Scientist: The site on this SnoaL-like domain-containing protein from Cyanophyceae puts a helix bearing both greasy and charged side chains beside a highly charged strand. How does a nanobody satisfy both? Here are the sequences, each numbered sequentially, without an antibody numbering scheme.

Target: MRQMIDNQALLLKTVEDALAAWNRKDVKAFSEYFTENAEFTDVVGQLMPNRAEIERLHTQPFTTVLKKAQLETKEIRVKAIRSDVASVDIKWETTGHTKPDGTLLPSRYGLLHLVAVETGDCAISKQEMCSKFAVAHNVDYTATYRAREAKAVAK

Starting nanobody: QVQLQESGGGLVQAGGSLRLSCAVSGSIFLILKADWYRQAPGKQRELVASLNFLGSTNYADSVKGRFTITRDNAKNTVYLQMNSLKPEDTAVYYCHAIALIDPPRGIAVSYWGQGTQVTVSS

Structure prediction before any mutation:
Amino acid sequence: MRQMIDNQALLLKTVEDALAAWNRKDVKAFSEYFTENAEFTDVVGQLMPNRAEIERLHTQPFTTVLKKAQLETKEIRVKAIRSDVASVDIKWETTGHTKPDGTLLPSRYGLLHLVAVETGDCAISKQEMCSKFAVAHNVDYTATYRAREAKAVAK
Amino acid sequence: QVQLQESGGGLVQAGGSLRLSCAVSGSIFLILKADWYRQAPGKQRELVASLNFLGSTNYADSVKGRFTITRDNAKNTVYLQMNSLKPEDTAVYYCHAIALIDPPRGIAVSYWGQGTQVTVSS
């Protein structure tokens, strides 16, 4: 029981730290949360087939249309698959997206699915699980979210 | 179910101090991360301070050395001590937390308070 809660808390901390790197636009730090051969599928279906491509393909957006974007975690669900593998589902909202001309876009809502694995490469100074993400799949859910919100308000 | 209630805001002269409190009520197992945000009129909400369950803190550059985030686990309360206040600190301050609420299902949820006004006059 307590070991399960500690393991969950450490994995959730890793998730939050990765998203904090995204929020400060530190593309190098963000990419280091992924395994070398991690696969990241973005909201438009583009596959980034490794850590180097995750870093490369986030670089330009972080300086342009995502420069002022901020991602907020709404809910996180962790499911242990094995002692060293977990799935993580994140409901997120982002604000501050712009068009290339700088025009502010409305909030977006999405789902980010991660497969996290323990690595043997732990930080020396702390009792942390050394987890990295091997798979990421991000889905834009804004249209569905707004449709559900409109029905809830109409009640 | 889970609620965050801020208190301690108000009007204060520049150079003064305030202590904000965020009382967390409801069924939670662990506050993974507690944050204070602030939003001035016409500005985007900004992170001011963070404290995670391991005791690590982070601060916005504009408040480093002046603000301190702490928590009292016995009271389920998070604090923001604000010293050497400046007029540019004027904003609505929001408490935010990510809390593990269902360990068997592995569910953590984000919660926000309603906000408390801080006004710093010259």

Colleague: All the structures and binding effects here are computed, not measured. At the start, the binder's L32 in CDR1 and F53 and L54 in CDR2 rest on the target helix, around A9 to K13. In CDR3, binder residues G106, A108 and S110 pair backbone to backbone with the target strand at V78, I76 and K74. Each round is compared with the parent, the best design so far.

Scientist: What does I107W do in CDR3?

Colleague: Predicted affinity decreases sharply. The binder's I107 lies against the target's E75 and R77. Tryptophan keeps that packing and adds a hydrogen bond to E75, so the contacts don't explain the loss.

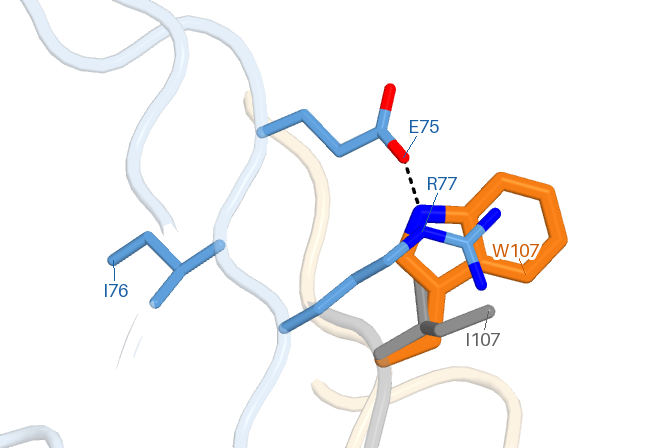
I107W beside target residues E75, I76 and R77, with the old side chain gray, the new one orange and the target's residues blue. These views use one predicted model apiece and draw its polar contacts as dashes; the text follows the consensus of the predictions, so the two can differ.

Scientist: And I98Y+G106S+I107L, all in CDR3?

Colleague: It comes out far behind in the prediction, with no reliable bound structure. In the parent, I98 touches the target's E16, while G106 and I107 lie along the strand. Tyrosine adds bulk and serine restricts the backbone more than glycine, but neither they nor leucine can be singled out.

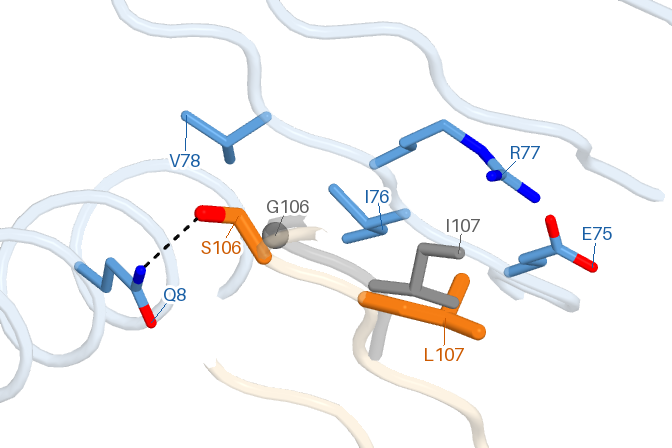
G106S and I107L with target residues Q8 and E75 to V78.

Scientist: What about S56M+P104V+G106Y, across CDR2 and CDR3?

Colleague: The modelled interaction gets weaker. M56 newly reaches the target's K13, and V104 gives up proline's faint contact with M4. Y106 keeps the backbone bond to V78, packs against I5, Q8, A9 and V78, and hydrogen-bonds to A9's backbone. However, the binder's L32 leaves A9 and its P103 loses a backbone bond to Q8. The tyrosine may be displacing existing contacts as it makes its own.

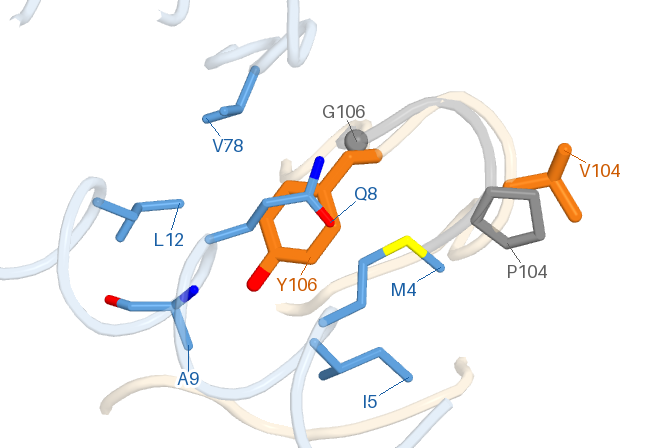
G106Y and P104V with target residues M4, I5, Q8, A9, L12 and V78.

Scientist: How does I98V+I107Q+A108P fare?

Colleague: It is much less likely to bind, by the model, and no convincing pose emerges. The parent's A108 pairs with the backbone of the target's I76, and proline has no amide hydrogen for strand pairing. That is a plausible cause, though the smaller V98 and polar Q107 could also cost packing.

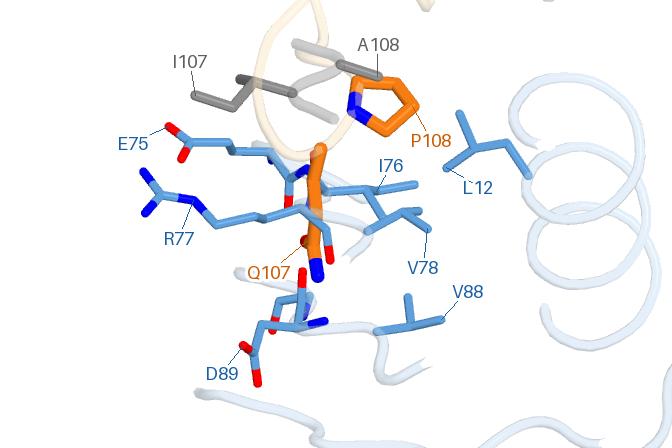
I107Q and A108P laid onto the parent's pose, near target residues L12 and E75 to V78.

Scientist: What happens with S110G alone?

Colleague: The predicted effect is strongly negative. The binder's S110 hydrogen-bonds to the target's E72 and the backbone of T73, besides pairing with K74. With glycine the pose shifts, and position 110 pairs with I76 instead. The binder's F53 leaves L10 and K13, and its R45 ends up near the like-charged K74. In this parent, serine seems to hold the strands in register.

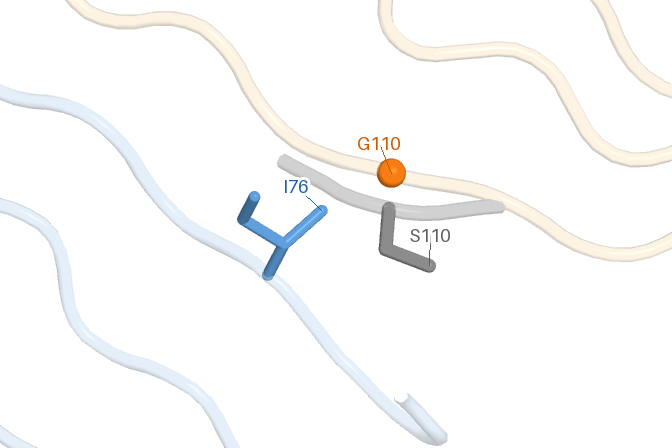
S110G near target residue I76, with the old binder laid onto the new pose.

Scientist: And F53L+I98D+A108H?

Colleague: Predicted affinity decreases steeply, and the complex has no dependable structure. The parent's F53 covers the target's A9, L10 and K13, and leucine offers less surface. Aspartate at 98 would face the like-charged E16, and histidine might crowd the strand at I76. Any of these could contribute.

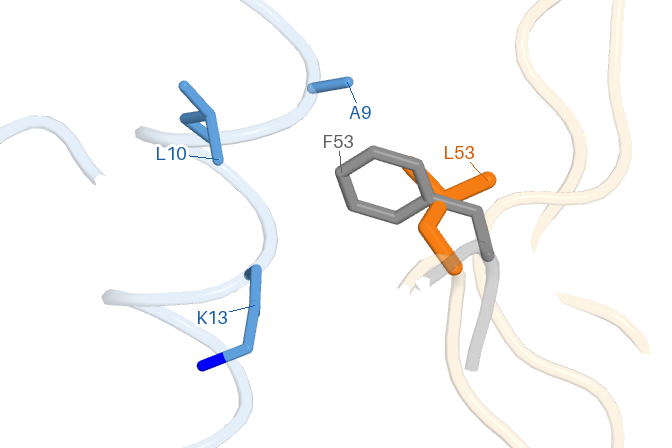
F53L laid onto the parent's pose, with target residues A9, L10 and K13.

Scientist: What does F53L+I98F+V109K give?

Colleague: It comes out behind in the prediction. F98 extends beyond the target's E16 to L12 and I76, and K109 lies against E75, which valine only grazed. But L53 merely brushes A9, leaving phenylalanine's patch uncovered. That loss may outweigh the gains, although the substitutions aren't separated.

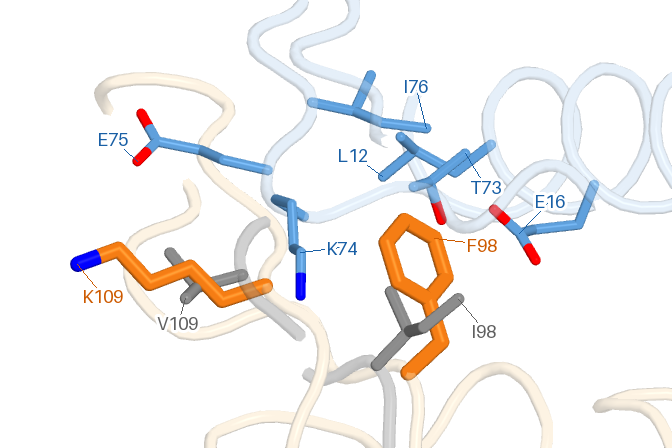
I98F and V109K with target residues L12, E16 and T73 to I76.

Scientist: How about L30K in CDR1?

Colleague: The binder is less likely to bind, by the model. L30 hardly reaches the target's A9, whereas lysine packs against it, so no lost contact accounts for this. Perhaps a charge is poorly suited to that nonpolar spot.

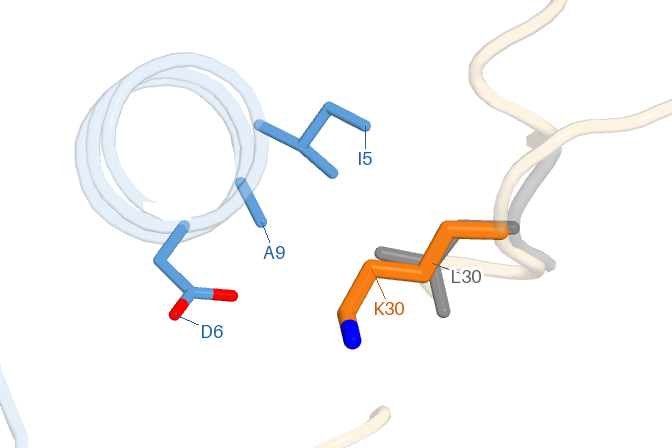
L30K with target residues I5, D6 and A9.

Scientist: And P103K+A108L+S110D?

Colleague: The modelled interaction gets much weaker, with no trustworthy pose. The proline that rests on the target's I5 is gone, and a larger side chain sits where the binder pairs with I76. Aspartate also puts a negative charge where serine bonded to E72. Repulsion is a reasonable guess, but only one of several.

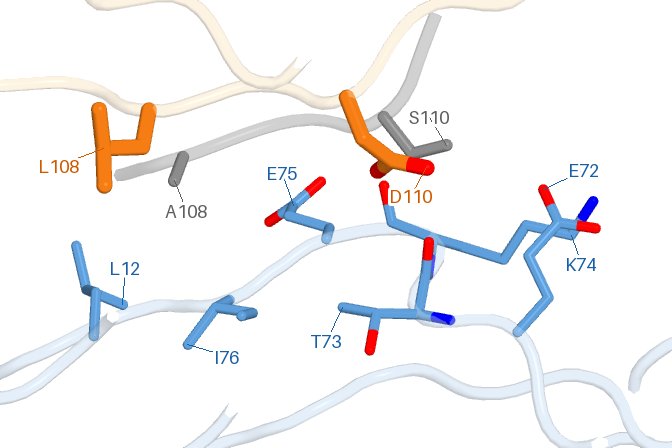
A108L and S110D laid onto the parent's pose, with target residues L12 and E72 to I76.

Scientist: What comes of P104E+I107R+S110G?

Colleague: Predicted affinity is about unchanged, so the starting design remains the parent. E104 skims the target's M1, much as proline skimmed M4. R107 keeps isoleucine's packing and forms a salt bridge with E75, though it sits near the positive R77. G110 lacks serine's side-chain bonds, yet here stays paired with K74. The salt bridge may supply the anchoring that S110G alone lacks.

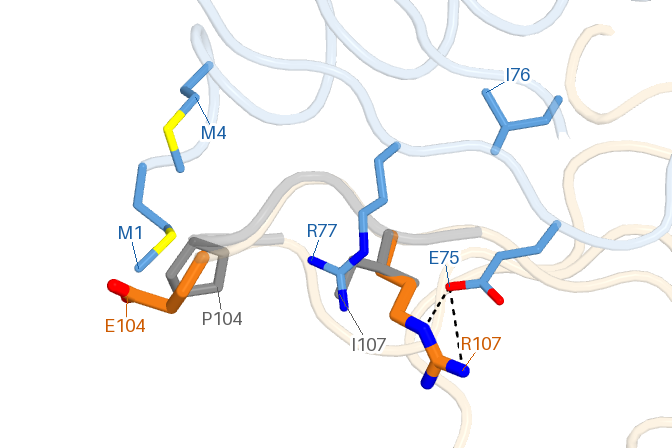
I107R and P104E with target residues M1, M4, E75, I76 and R77.

Scientist: What about L32Y+F53W+G106D, one in each CDR?

Colleague: It comes out well behind in the prediction, a large loss with no credible bound arrangement. The parent's L32 and F53 both sit against the target's A9, where larger rings may not fit. Aspartate also replaces the glycine paired with V78. The blame can't be divided among them.

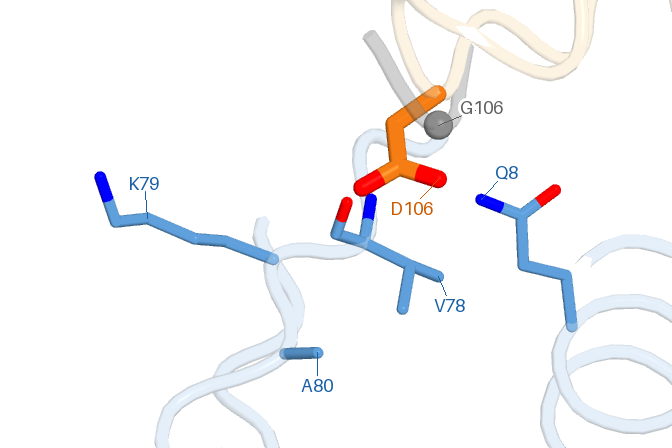
G106D laid onto the parent's pose, with target residues Q8, V78, K79 and A80.

Scientist: And I98L+V109K+S110G?

Colleague: Predicted affinity increases, and this becomes the parent. L98 retains isoleucine's contact with the target's E16, K109 packs against E75, and G110 stays paired with K74. The binder's unchanged K33 also gains a salt bridge with E16. Both designs that tolerate G110 have a positive side chain near E75, which may steady the register. Still, K109 also appears in a losing round, and no substitution here earns the credit alone.

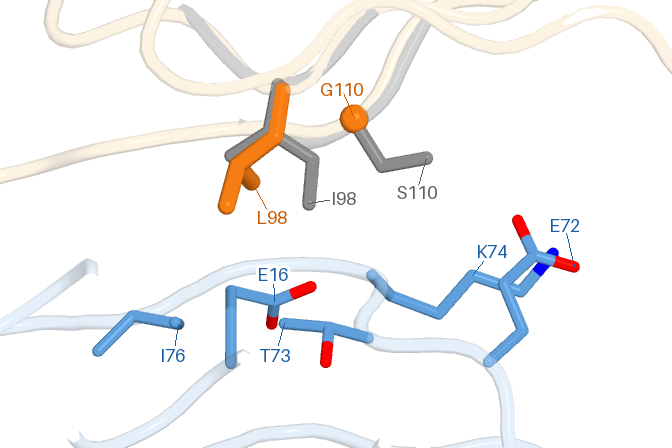
S110G and I98L with target residues E16, E72, T73, K74 and I76.

Scientist: What does N52D do in CDR2?

Colleague: It comes out about level in the prediction, and the parent stays. The binder's N52 only grazes the target's K13, while aspartate packs against it and forms a salt bridge. It also approaches the target's negative D17, so attraction and repulsion may cancel.

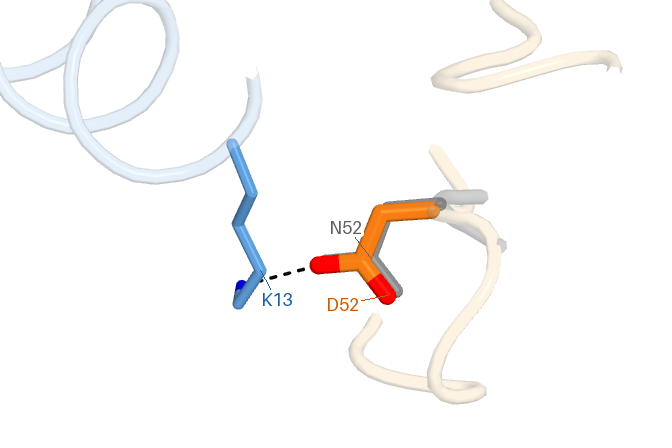
N52D with target residue K13.

Scientist: And P103I in CDR3?

Colleague: The predicted effect is negative. Isoleucine keeps proline's contact with the target's I5 and the backbone bond to Q8, and adds packing on M1 and M4. Those contacts don't explain the decline. Proline's rigid ring may help by shaping the loop in advance.

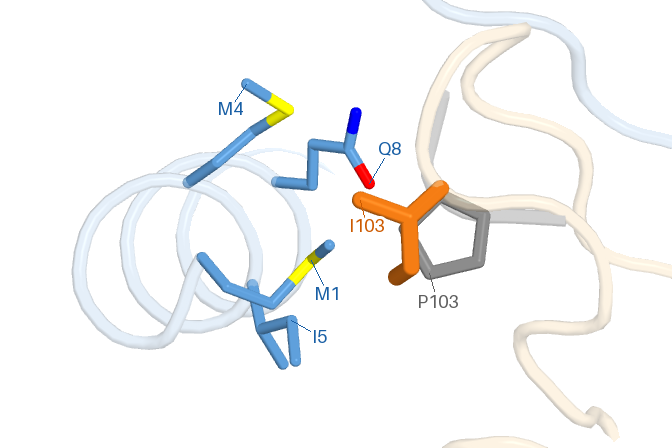
P103I with target residues M1, M4, I5 and Q8.

Scientist: How does L32I fare?

Colleague: The modelled interaction gets stronger, making this the new parent. Isoleucine touches the target's A9 and L12 just as leucine does. The differences are nearby, where the binder's K33 now packs on E16, N52 on K13 and L98 on I76. Branching closer to the backbone may let these neighbors settle against the target.

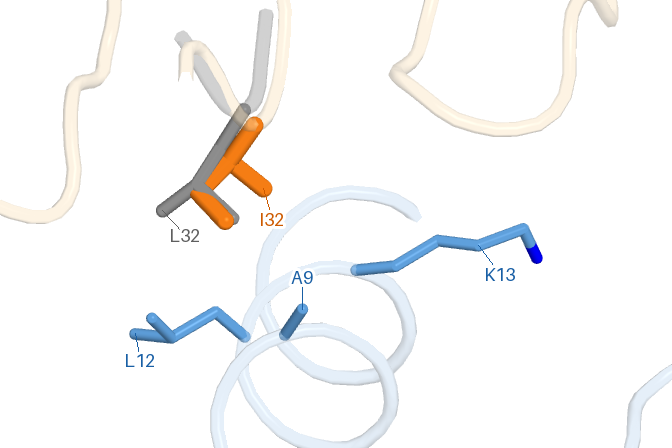
L32I with target residues A9, L12 and K13.

Scientist: And I32M?

Colleague: It comes out behind in the prediction. Methionine still reaches the target's A9 and L12, but the binder's K33 loses its packing on E16, and N52 its packing on K13. Leucine lacks those same supporting contacts, which suggests that isoleucine's shape matters beyond its greasiness.

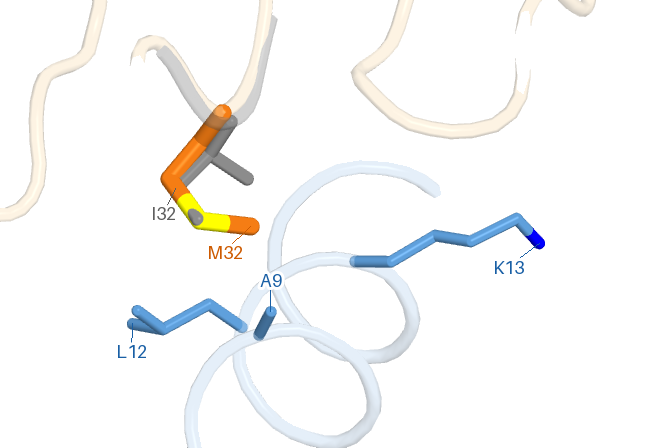
I32M with target residues A9, L12 and K13.

Scientist: Which design is best overall?

Colleague: The one carrying L32I+I98L+V109K+S110G. It comes out far ahead of the start in the prediction, with a confidently modelled interface.

Final nanobody: QVQLQESGGGLVQAGGSLRLSCAVSGSIFLIIKADWYRQAPGKQRELVASLNFLGSTNYADSVKGRFTITRDNAKNTVYLQMNSLKPEDTAVYYCHALALIDPPRGIAKGYWGQGTQVTVSS

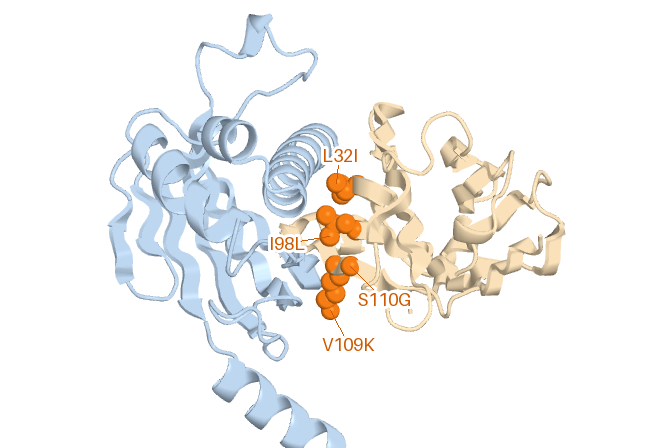
The whole final complex, with the target pale blue, the binder pale orange and the side chains that differ from the start as orange spheres.

Scientist: So what does this target want from a binder?

Colleague: On the helix, the predictions favor closely fitted nonpolar side chains: isoleucine at binder position 32 against the target's A9 and L12, phenylalanine at 53 over A9, L10 and K13, and proline at 103 on I5. The binder's L98 spans E16 and I76, while its K33 meets E16's charge.

Along the strand, they favor unbroken backbone pairing from small residues at binder positions 106, 108 and 110, with I107 and K109 against the target's E75. Glycine at 110 holds up only in designs with a positive residue near E75. The binder's framework contributes too, with W112 on E72 and Q44 bonded to K68's backbone.

They disfavor tryptophan at binder position 107, lysine at 30, methionine at 32 and isoleucine at 103. Combinations that replace G106, A108 or F53 also fall behind, though individual blame is uncertain. Extra contacts alone don't ensure a predicted gain, and a new salt bridge may bring little when a like charge lies beside it.